# Nanobody design against an Acinetobacter Arm DNA-binding domain-containing protein

Target sequence: MSRAINRLTALKVKNLKFDESTSNKYTDGDGLYLQINKNGSKYWRMDYTNPITKKRNTLALGVYPTIALEQARKRRDEVKLQLAEGKDPASERDSKREQAKLVVYQKVC

Starting nanobody: DVQLQASGGGSVQAGGSLRLSCVASQNVFSTMVSGWYRQVPGSQRERVALIFHETTSYAGSVEGRFTISRDNAKNSIYLQMNNLKPEDSAVYYCRARDSGDYWGQGTQVTVSS

A model of the two together, with the target as the first chain:
Amino acid sequence: MSRAINRLTALKVKNLKFDESTSNKYTDGDGLYLQINKNGSKYWRMDYTNPITKKRNTLALGVYPTIALEQARKRRDEVKLQLAEGKDPASERDSKREQAKLVVYQKVC
Amino acid sequence: DVQLQASGGGSVQAGGSLRLSCVASQNVFSTMVSGWYRQVPGSQRERVALIFHETTSYAGSVEGRFTISRDNAKNSIYLQMNNLKPEDSAVYYCRARDSGDYWGQGTQVTVSS
Repeated sequence: MSRAINRLTALKVKNLKFDESTSNKYTDGDGLYLQINKNGSKYWRMDYTNPITKKRNTLALGVYPTIALEQARKRRDEVKLQLAEGKDPASERDSKREQAKLVVYQKVC
Repeated sequence: DVQLQASGGGSVQAGGSLRLSCVASQNVFSTMVSGWYRQVPGSQRERVALIFHETTSYAGSVEGRFTISRDNAKNSIYLQMNNLKPEDSAVYYCRARDSGDYWGQGTQVTVSS
């Protein structure tokens, strides 16, 4: 499969540092980017348009290095398919997280 | 400006197989969410299968029987349809969407008992 718009490399992601002179957003493509915070933390984020409301949203896809570049790309691609199905990925993720919390509490108790 | 041409439909007996093809006039399938939809007269088009990069998604009614694939060198996507059932009879359309929204003209699939 062609990956012509995948702009980041694993080496670049590892070596990038916070730089006050830039936006600290490093685009990979299809809405996925790496955000670097002032404290040096690196987050995967994705800009998208909510297919129901038509408003722009941003979705958190994980924290580097726990979530590596290839994993972040898989998450982006799954989100792209959810959007094409008319689903809001933020709403789908929030519902799954709340359900997972309930299951964990039930098992512990 | 982008033209999608679907082909490969036809008539088969239940349990048979067909392979649908969709050729694009430009290289859109490597960069756009692409897939197959189907429509029975009087109903809305329903999603059958989608592909984006290495990720695929299928309607529950076809999962395990249908496989979507892409050949970027040929600007094509395919739908391999195995173990066909009469309820799979429909006009099948290919689609590419993201920055645009392009549809093929459709290809008829008819599955007889």

The site is mainly a helical stretch of the target, where the nonpolar Leu81 and Ala84 lie among the charged Asp77, Glu78, Lys80 and Glu85, with Asp30 on a nearby loop. The nanobody meets it through CDR2, Val33 of CDR1, Arg97 and Asp98 of CDR3, and a salt bridge from framework Arg47 to the target's Glu85.

All structures and binding effects here are computed predictions, not measurements. Numbering runs sequentially along each chain, without an antibody scheme. Each round mutates the working design, meaning the best nanobody so far, and is compared with it.

## 1. T55I/D98G

Thr55 in CDR2 rests against the target's Glu78 and Leu81. Asp98 in CDR3 forms a salt bridge with the target's Lys80 but lies near the like-charged Asp30. The predicted effect of T55I/D98G is a large loss in affinity.

The variant has no reliable binding pose. Glycine gives up the charge and may loosen the loop, while isoleucine adds bulk, and either could be responsible.

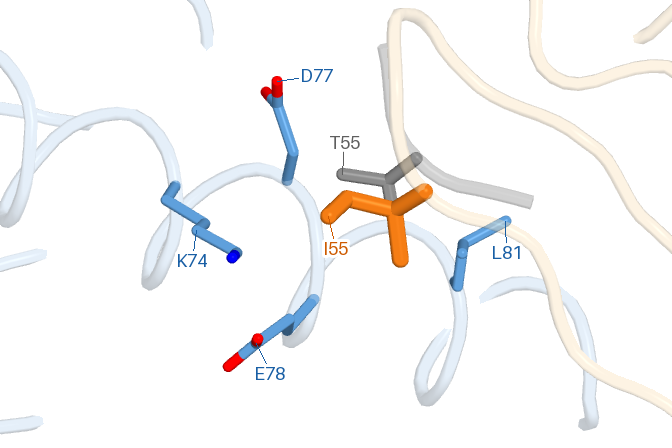
T55I near the target's Lys74, Asp77, Glu78 and Leu81, with the old side chain gray, the new one orange and target residues blue. These views use one predicted model apiece and draw its polar contacts as dashes; the discussion ignores those that don't recur across predictions.

## 2. L50R/D98Y

Leu50 in CDR2 lies against the target's Leu81 and Glu85, and Asp98 still pairs with the target's Lys80. With L50R/D98Y, the nanobody is expected to bind far less readily.

No dependable placement emerges. Arginine could in principle pair with Glu85, but it brings charge to a nonpolar contact, and tyrosine cannot keep the salt bridge.

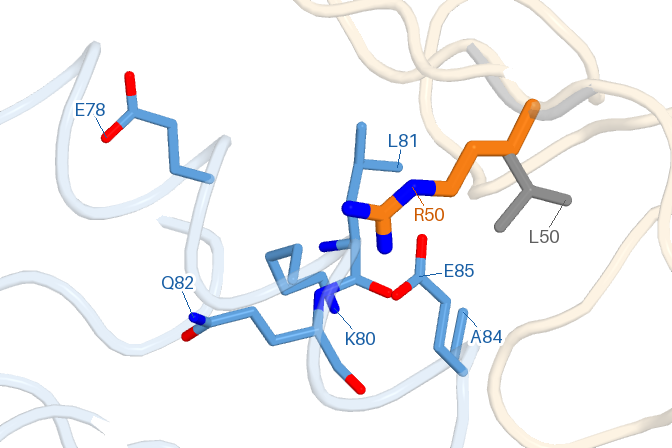
L50R, overlaid on the earlier design's pose, near the target's Leu81, Ala84 and Glu85.

## 3. T31E/L50E

Thr31 in CDR1 has no lasting contact with the target, whereas Leu50 covers the target's Leu81 and Glu85. The T31E/L50E variant appears in the prediction to bind much more weakly than the working design.

Its pose is uncertain. Glu50 would put a negative charge beside Glu85 and remove nonpolar cover from Leu81, a plausible cause, though Glu31 may contribute.

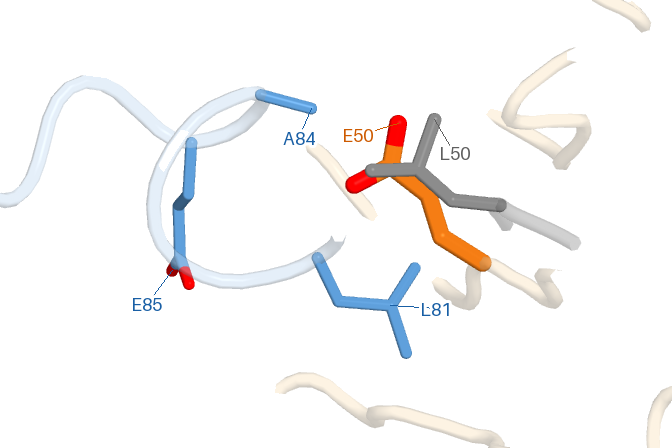
L50E beside the target's Leu81, Ala84 and Glu85.

## 4. F52W/S57T

Both positions are in CDR2. Phe52 sits against the target's Asp77, Lys80 and Leu81, and Ser57 hydrogen-bonds to its Glu85. All told, F52W/S57T is predicted to bind far more weakly.

The complex does not settle into a credible arrangement. Threonine keeps a hydroxyl, so the larger indole of tryptophan is the more obvious suspect.

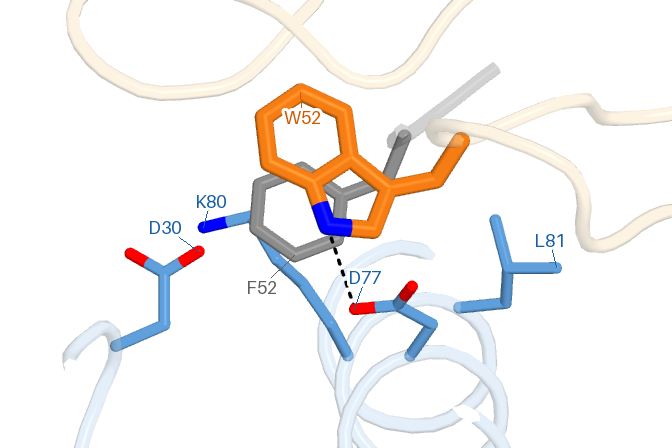
F52W among the target's Asp30, Asp77, Lys80 and Leu81.

## 5. S30Y/F52W

The nanobody's Ser30, in CDR1, makes no consistent contact, while Phe52 lies on the target's Asp77, Lys80 and Leu81. When introduced, S30Y/F52W severely impairs modelled binding.

Again there is no trustworthy pose. Sharing Trp52 with the previous round strengthens the suspicion that it fits poorly, although neither round tests it alone.

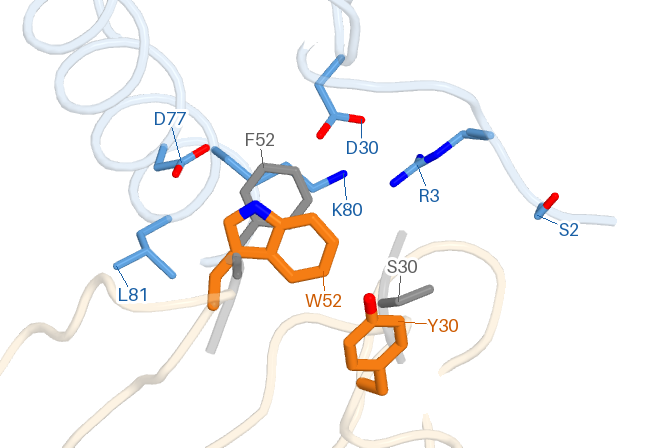
S30Y/F52W with the target's Ser2, Arg3, Asp30, Asp77, Lys80 and Leu81.

## 6. F52L/T55V

Phe52 and Thr55 both touch the target's Leu81, the first also meeting Asp77 and Lys80, the second Glu78. Once F52L/T55V is made, the nanobody is expected to grip more tightly, and this becomes the working design.

Leu52 keeps the ring's partners, and Val55 extends its reach to the target's Lys74 and Asp77. The nanobody's Val33 leaves Lys80, and its Asp98 is no longer near the target's Asp30. A smaller residue at 52 and a methyl replacing the hydroxyl at 55 may seat CDR2 better on the helix, but their contributions cannot be separated here.

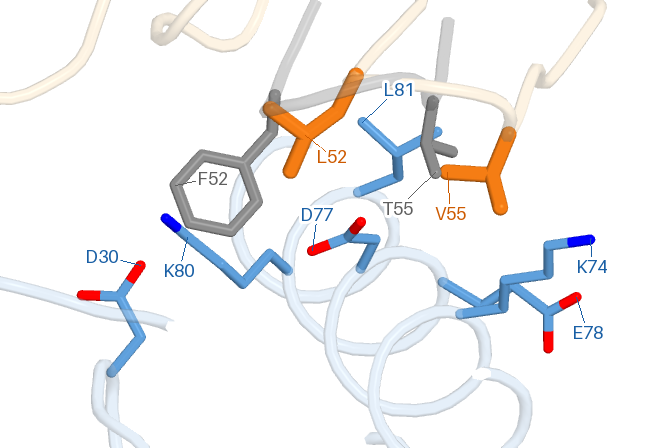
F52L/T55V with the target's Asp30, Lys74, Asp77, Glu78, Lys80 and Leu81.

## 7. L52Y/R97Q

Leu52 contacts the target's Asp77, Lys80 and Leu81, and Arg97 in CDR3 hydrogen-bonds to the backbone of its Ala84. The prediction for L52Y/R97Q is no real difference in affinity, so neither mutation is kept.

Tyr52 holds the same partners and adds a hydrogen bond to the target's Asp30. Gln97 keeps the backbone bond and rests on Ala84, but the nanobody's Leu50 loses Leu81. Gains and losses may cancel.

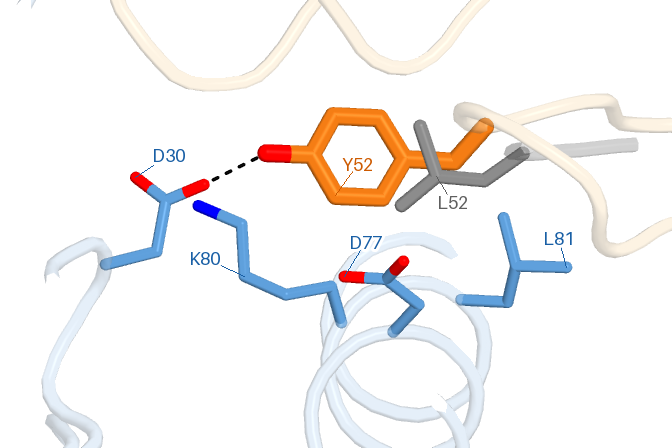
L52Y near the target's Asp30, Asp77, Lys80 and Leu81.

## 8. H53R

His53 in CDR2 touches and hydrogen-bonds to the target's Asp77. With H53R, the nanobody is predicted to bind more readily, and the mutation is carried forward.

Arg53 stays against Asp77 and forms salt bridges with both it and the target's Asp30. Its long, charged side chain ends in a broad guanidinium group that can span two carboxylates. This apparently outweighs the proximity of the target's positive Arg76 and Lys80.

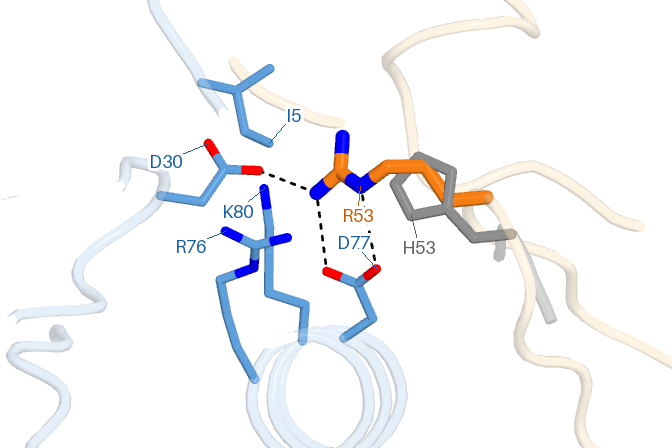
H53R among the target's Ile5, Asp30, Arg76, Asp77 and Lys80.

## 9. R53K

Arg53 links the target's Asp30 and Asp77. The R53K variant seems, in the modelled complex, to bind far less strongly than the working design.

Lys53 still touches Asp77 but makes neither salt bridge. Positive charge alone is evidently insufficient, probably because lysine's compact amino group lacks arginine's reach and hydrogen-bonding geometry.

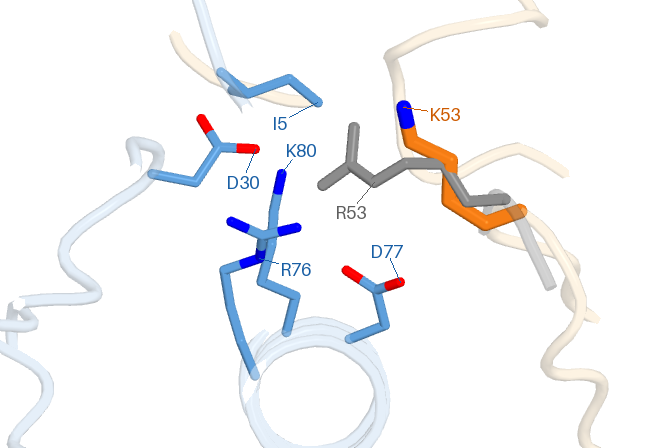
R53K with the target's Ile5, Asp30, Arg76, Asp77 and Lys80.

## 10. T56V

Thr56 in CDR2 only grazes the target's Leu81. On balance, T56V is predicted to bind about the same, and it is not adopted.

Val56 is just as peripheral. The substitution that accompanied a gain at position 55 probably has too little target surface to act on here.

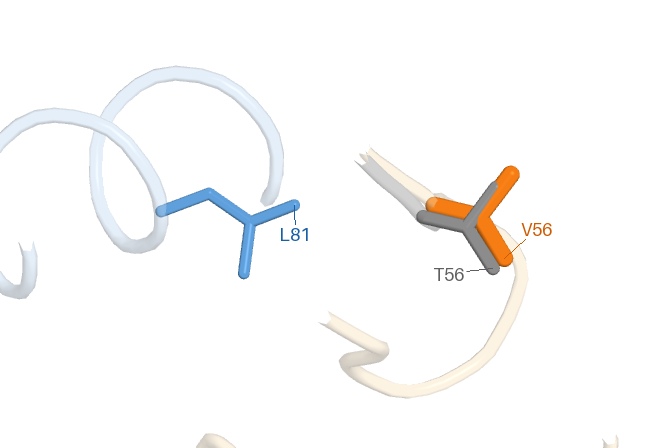
T56V and the target's Leu81.

## 11. D98W/S99T

In the working design, Asp98 only brushes the target's Arg3 and Lys80, and its CDR3 neighbor Ser99 has no stable contact. Introducing D98W/S99T impairs predicted binding.

Trp98 hardly reaches Lys80, Thr99 stays clear of the target, and the nanobody's Arg53 is no longer close to Lys80. These contacts explain little, though losing a negative charge near basic residues may matter.

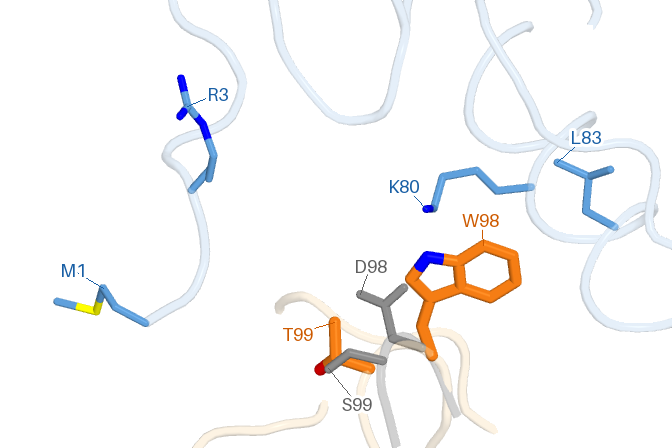
D98W/S99T near the target's Met1, Arg3, Lys80 and Leu83.

## 12. V33Y/L52W

Val33 in CDR1 sits on the target's Leu81 and Ala84, and Leu52 on its Asp77, Lys80 and Leu81. After V33Y/L52W, the modelled grip is far looser than the working design's.

Tyr33 keeps valine's partners, but Trp52 loses Leu81, and the nanobody's Arg53 is again farther from Lys80. Two large rings may crowd this part of the helix.

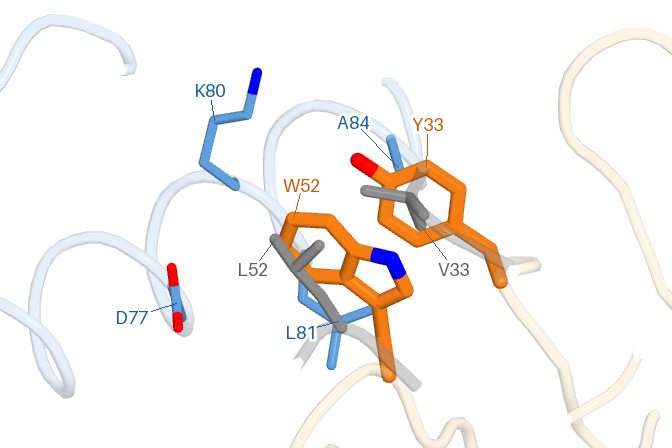
V33Y/L52W against the target's Asp77, Lys80, Leu81 and Ala84.

## 13. I51V

Ile51 in CDR2 makes only glancing contact with the target's Leu81. I51V probably makes no real difference to computed affinity, and isoleucine stays.

Val51 is equally marginal, so the missing carbon seems unimportant to the interface.

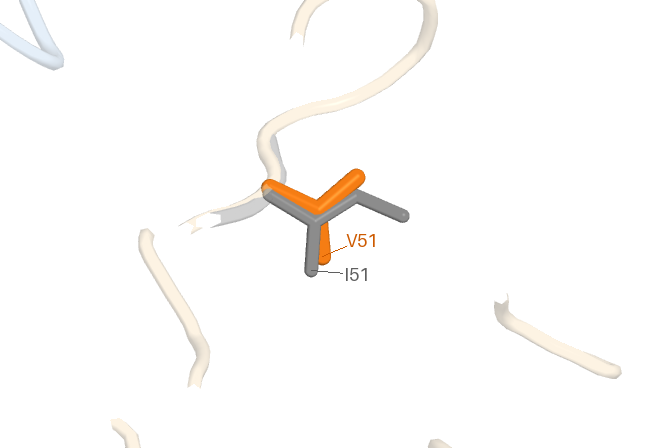
I51V, with no target residue close enough to be drawn.

## 14. L50F/R97M

Leu50 meets the target's Leu81 and Glu85, and Arg97 hydrogen-bonds to the backbone of its Ala84. Carrying L50F/R97M, the nanobody is expected to bind more readily, and both mutations join the working design.

Phe50 covers Ala84 as well as Leu81 and Glu85, while Met97 trades the hydrogen bond for packing against Ala84. The nanobody's Ser57 loses its bond to Glu85. Fuller burial of the nonpolar patch probably repays the lost polar contacts, though neither mutation is tested alone.

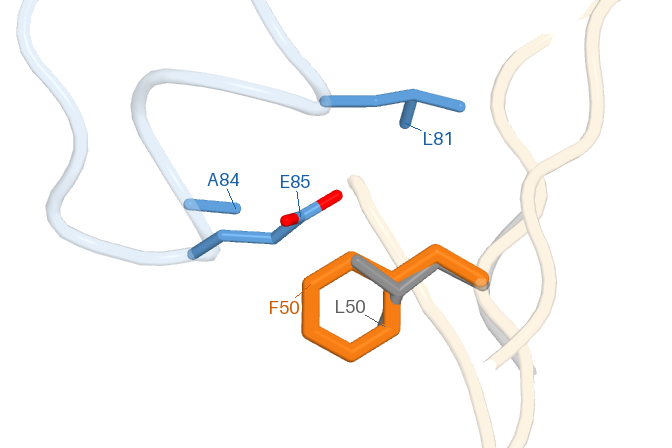
L50F over the target's Leu81, Ala84 and Glu85.

## 15. L52I/D98P

Leu52 now touches the target's Asp77 and Lys80, and Asp98 again forms a salt bridge with that lysine. The L52I/D98P variant appears to have weaker predicted binding than the working design.

Ile52 adds contact with Leu81, but Pro98 has no persistent partner. The nanobody's Ser57 regains Glu85, while Phe50 loses Leu81 and Val55 loses Lys74. The missing salt bridge, proline's rigidity or the shifted packing could each contribute.

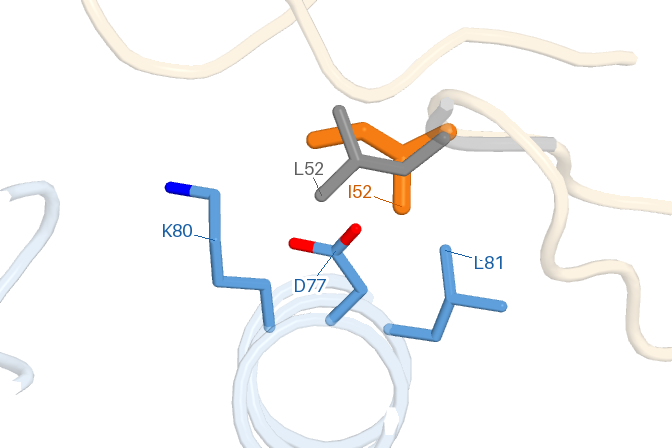
L52I beside the target's Asp77, Lys80 and Leu81.

## 16. L52F

Leu52 lies against the target's Asp77 and Lys80, and this mutation restores the starting residue. All told, L52F is predicted to bind far more weakly.

Phe52 reaches Leu81, while the nanobody's Phe50 loses it. Arg53 touches the target's Ile5 and is no longer near Lys80, and Ser57 regains Glu85. The ring may displace Phe50, so added contacts need not mean a better fit. Size alone is an incomplete explanation, since tyrosine is tolerated in round 7, alongside Leu50 and Gln97.

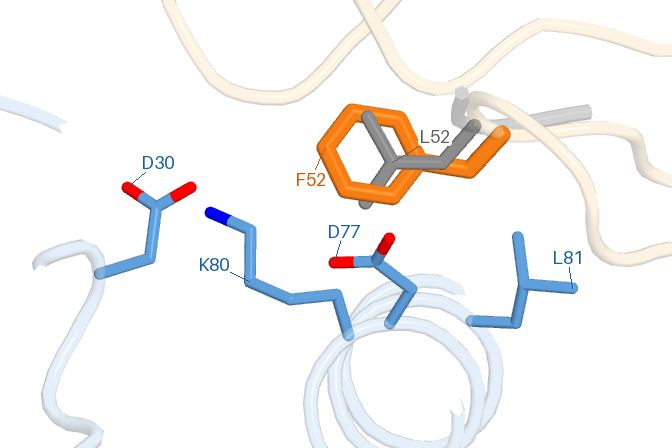
L52F near the target's Asp30, Asp77, Lys80 and Leu81.

## The resulting design

The best design is that of round 14, carrying L50F/F52L/H53R/T55V/R97M. It is predicted to bind far better than the starting nanobody, with a confidently modelled interface.

Final sequence: DVQLQASGGGSVQAGGSLRLSCVASQNVFSTMVSGWYRQVPGSQRERVAFILREVTSYAGSVEGRFTISRDNAKNSIYLQMNNLKPEDSAVYYCRAMDSGDYWGQGTQVTVSS

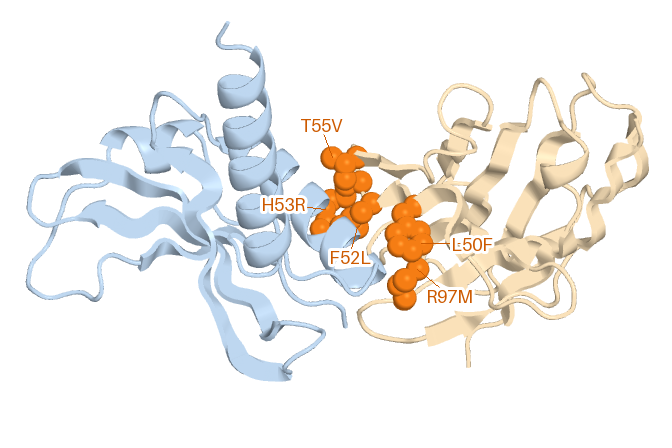
The whole final complex, target pale blue and nanobody pale orange, with side chains that differ from the start as orange spheres.

## What this target wants from a binder

The predictions favor nonpolar cover along the helix, flanked by well-placed charges. The nanobody's Val33, Phe50 and Met97 cover the target's Leu81 and Ala84 patch, with Leu52 and Val55 continuing toward Asp77 and Lys74. Leucine is clearly preferred to phenylalanine at 52 once Phe50 is present.

The clearest polar preference is arginine at 53, bridging the target's Asp30 and Asp77. The nanobody's Arg47, never varied, pairs with Glu85, and its Asp98 with Lys80. Conservative changes at 51 and 56 matter little.

The predictions argue directly against lysine at 53. They also disfavor charge at 50, tryptophan at 52 and replacing Asp98, though each of these is seen only alongside another mutation.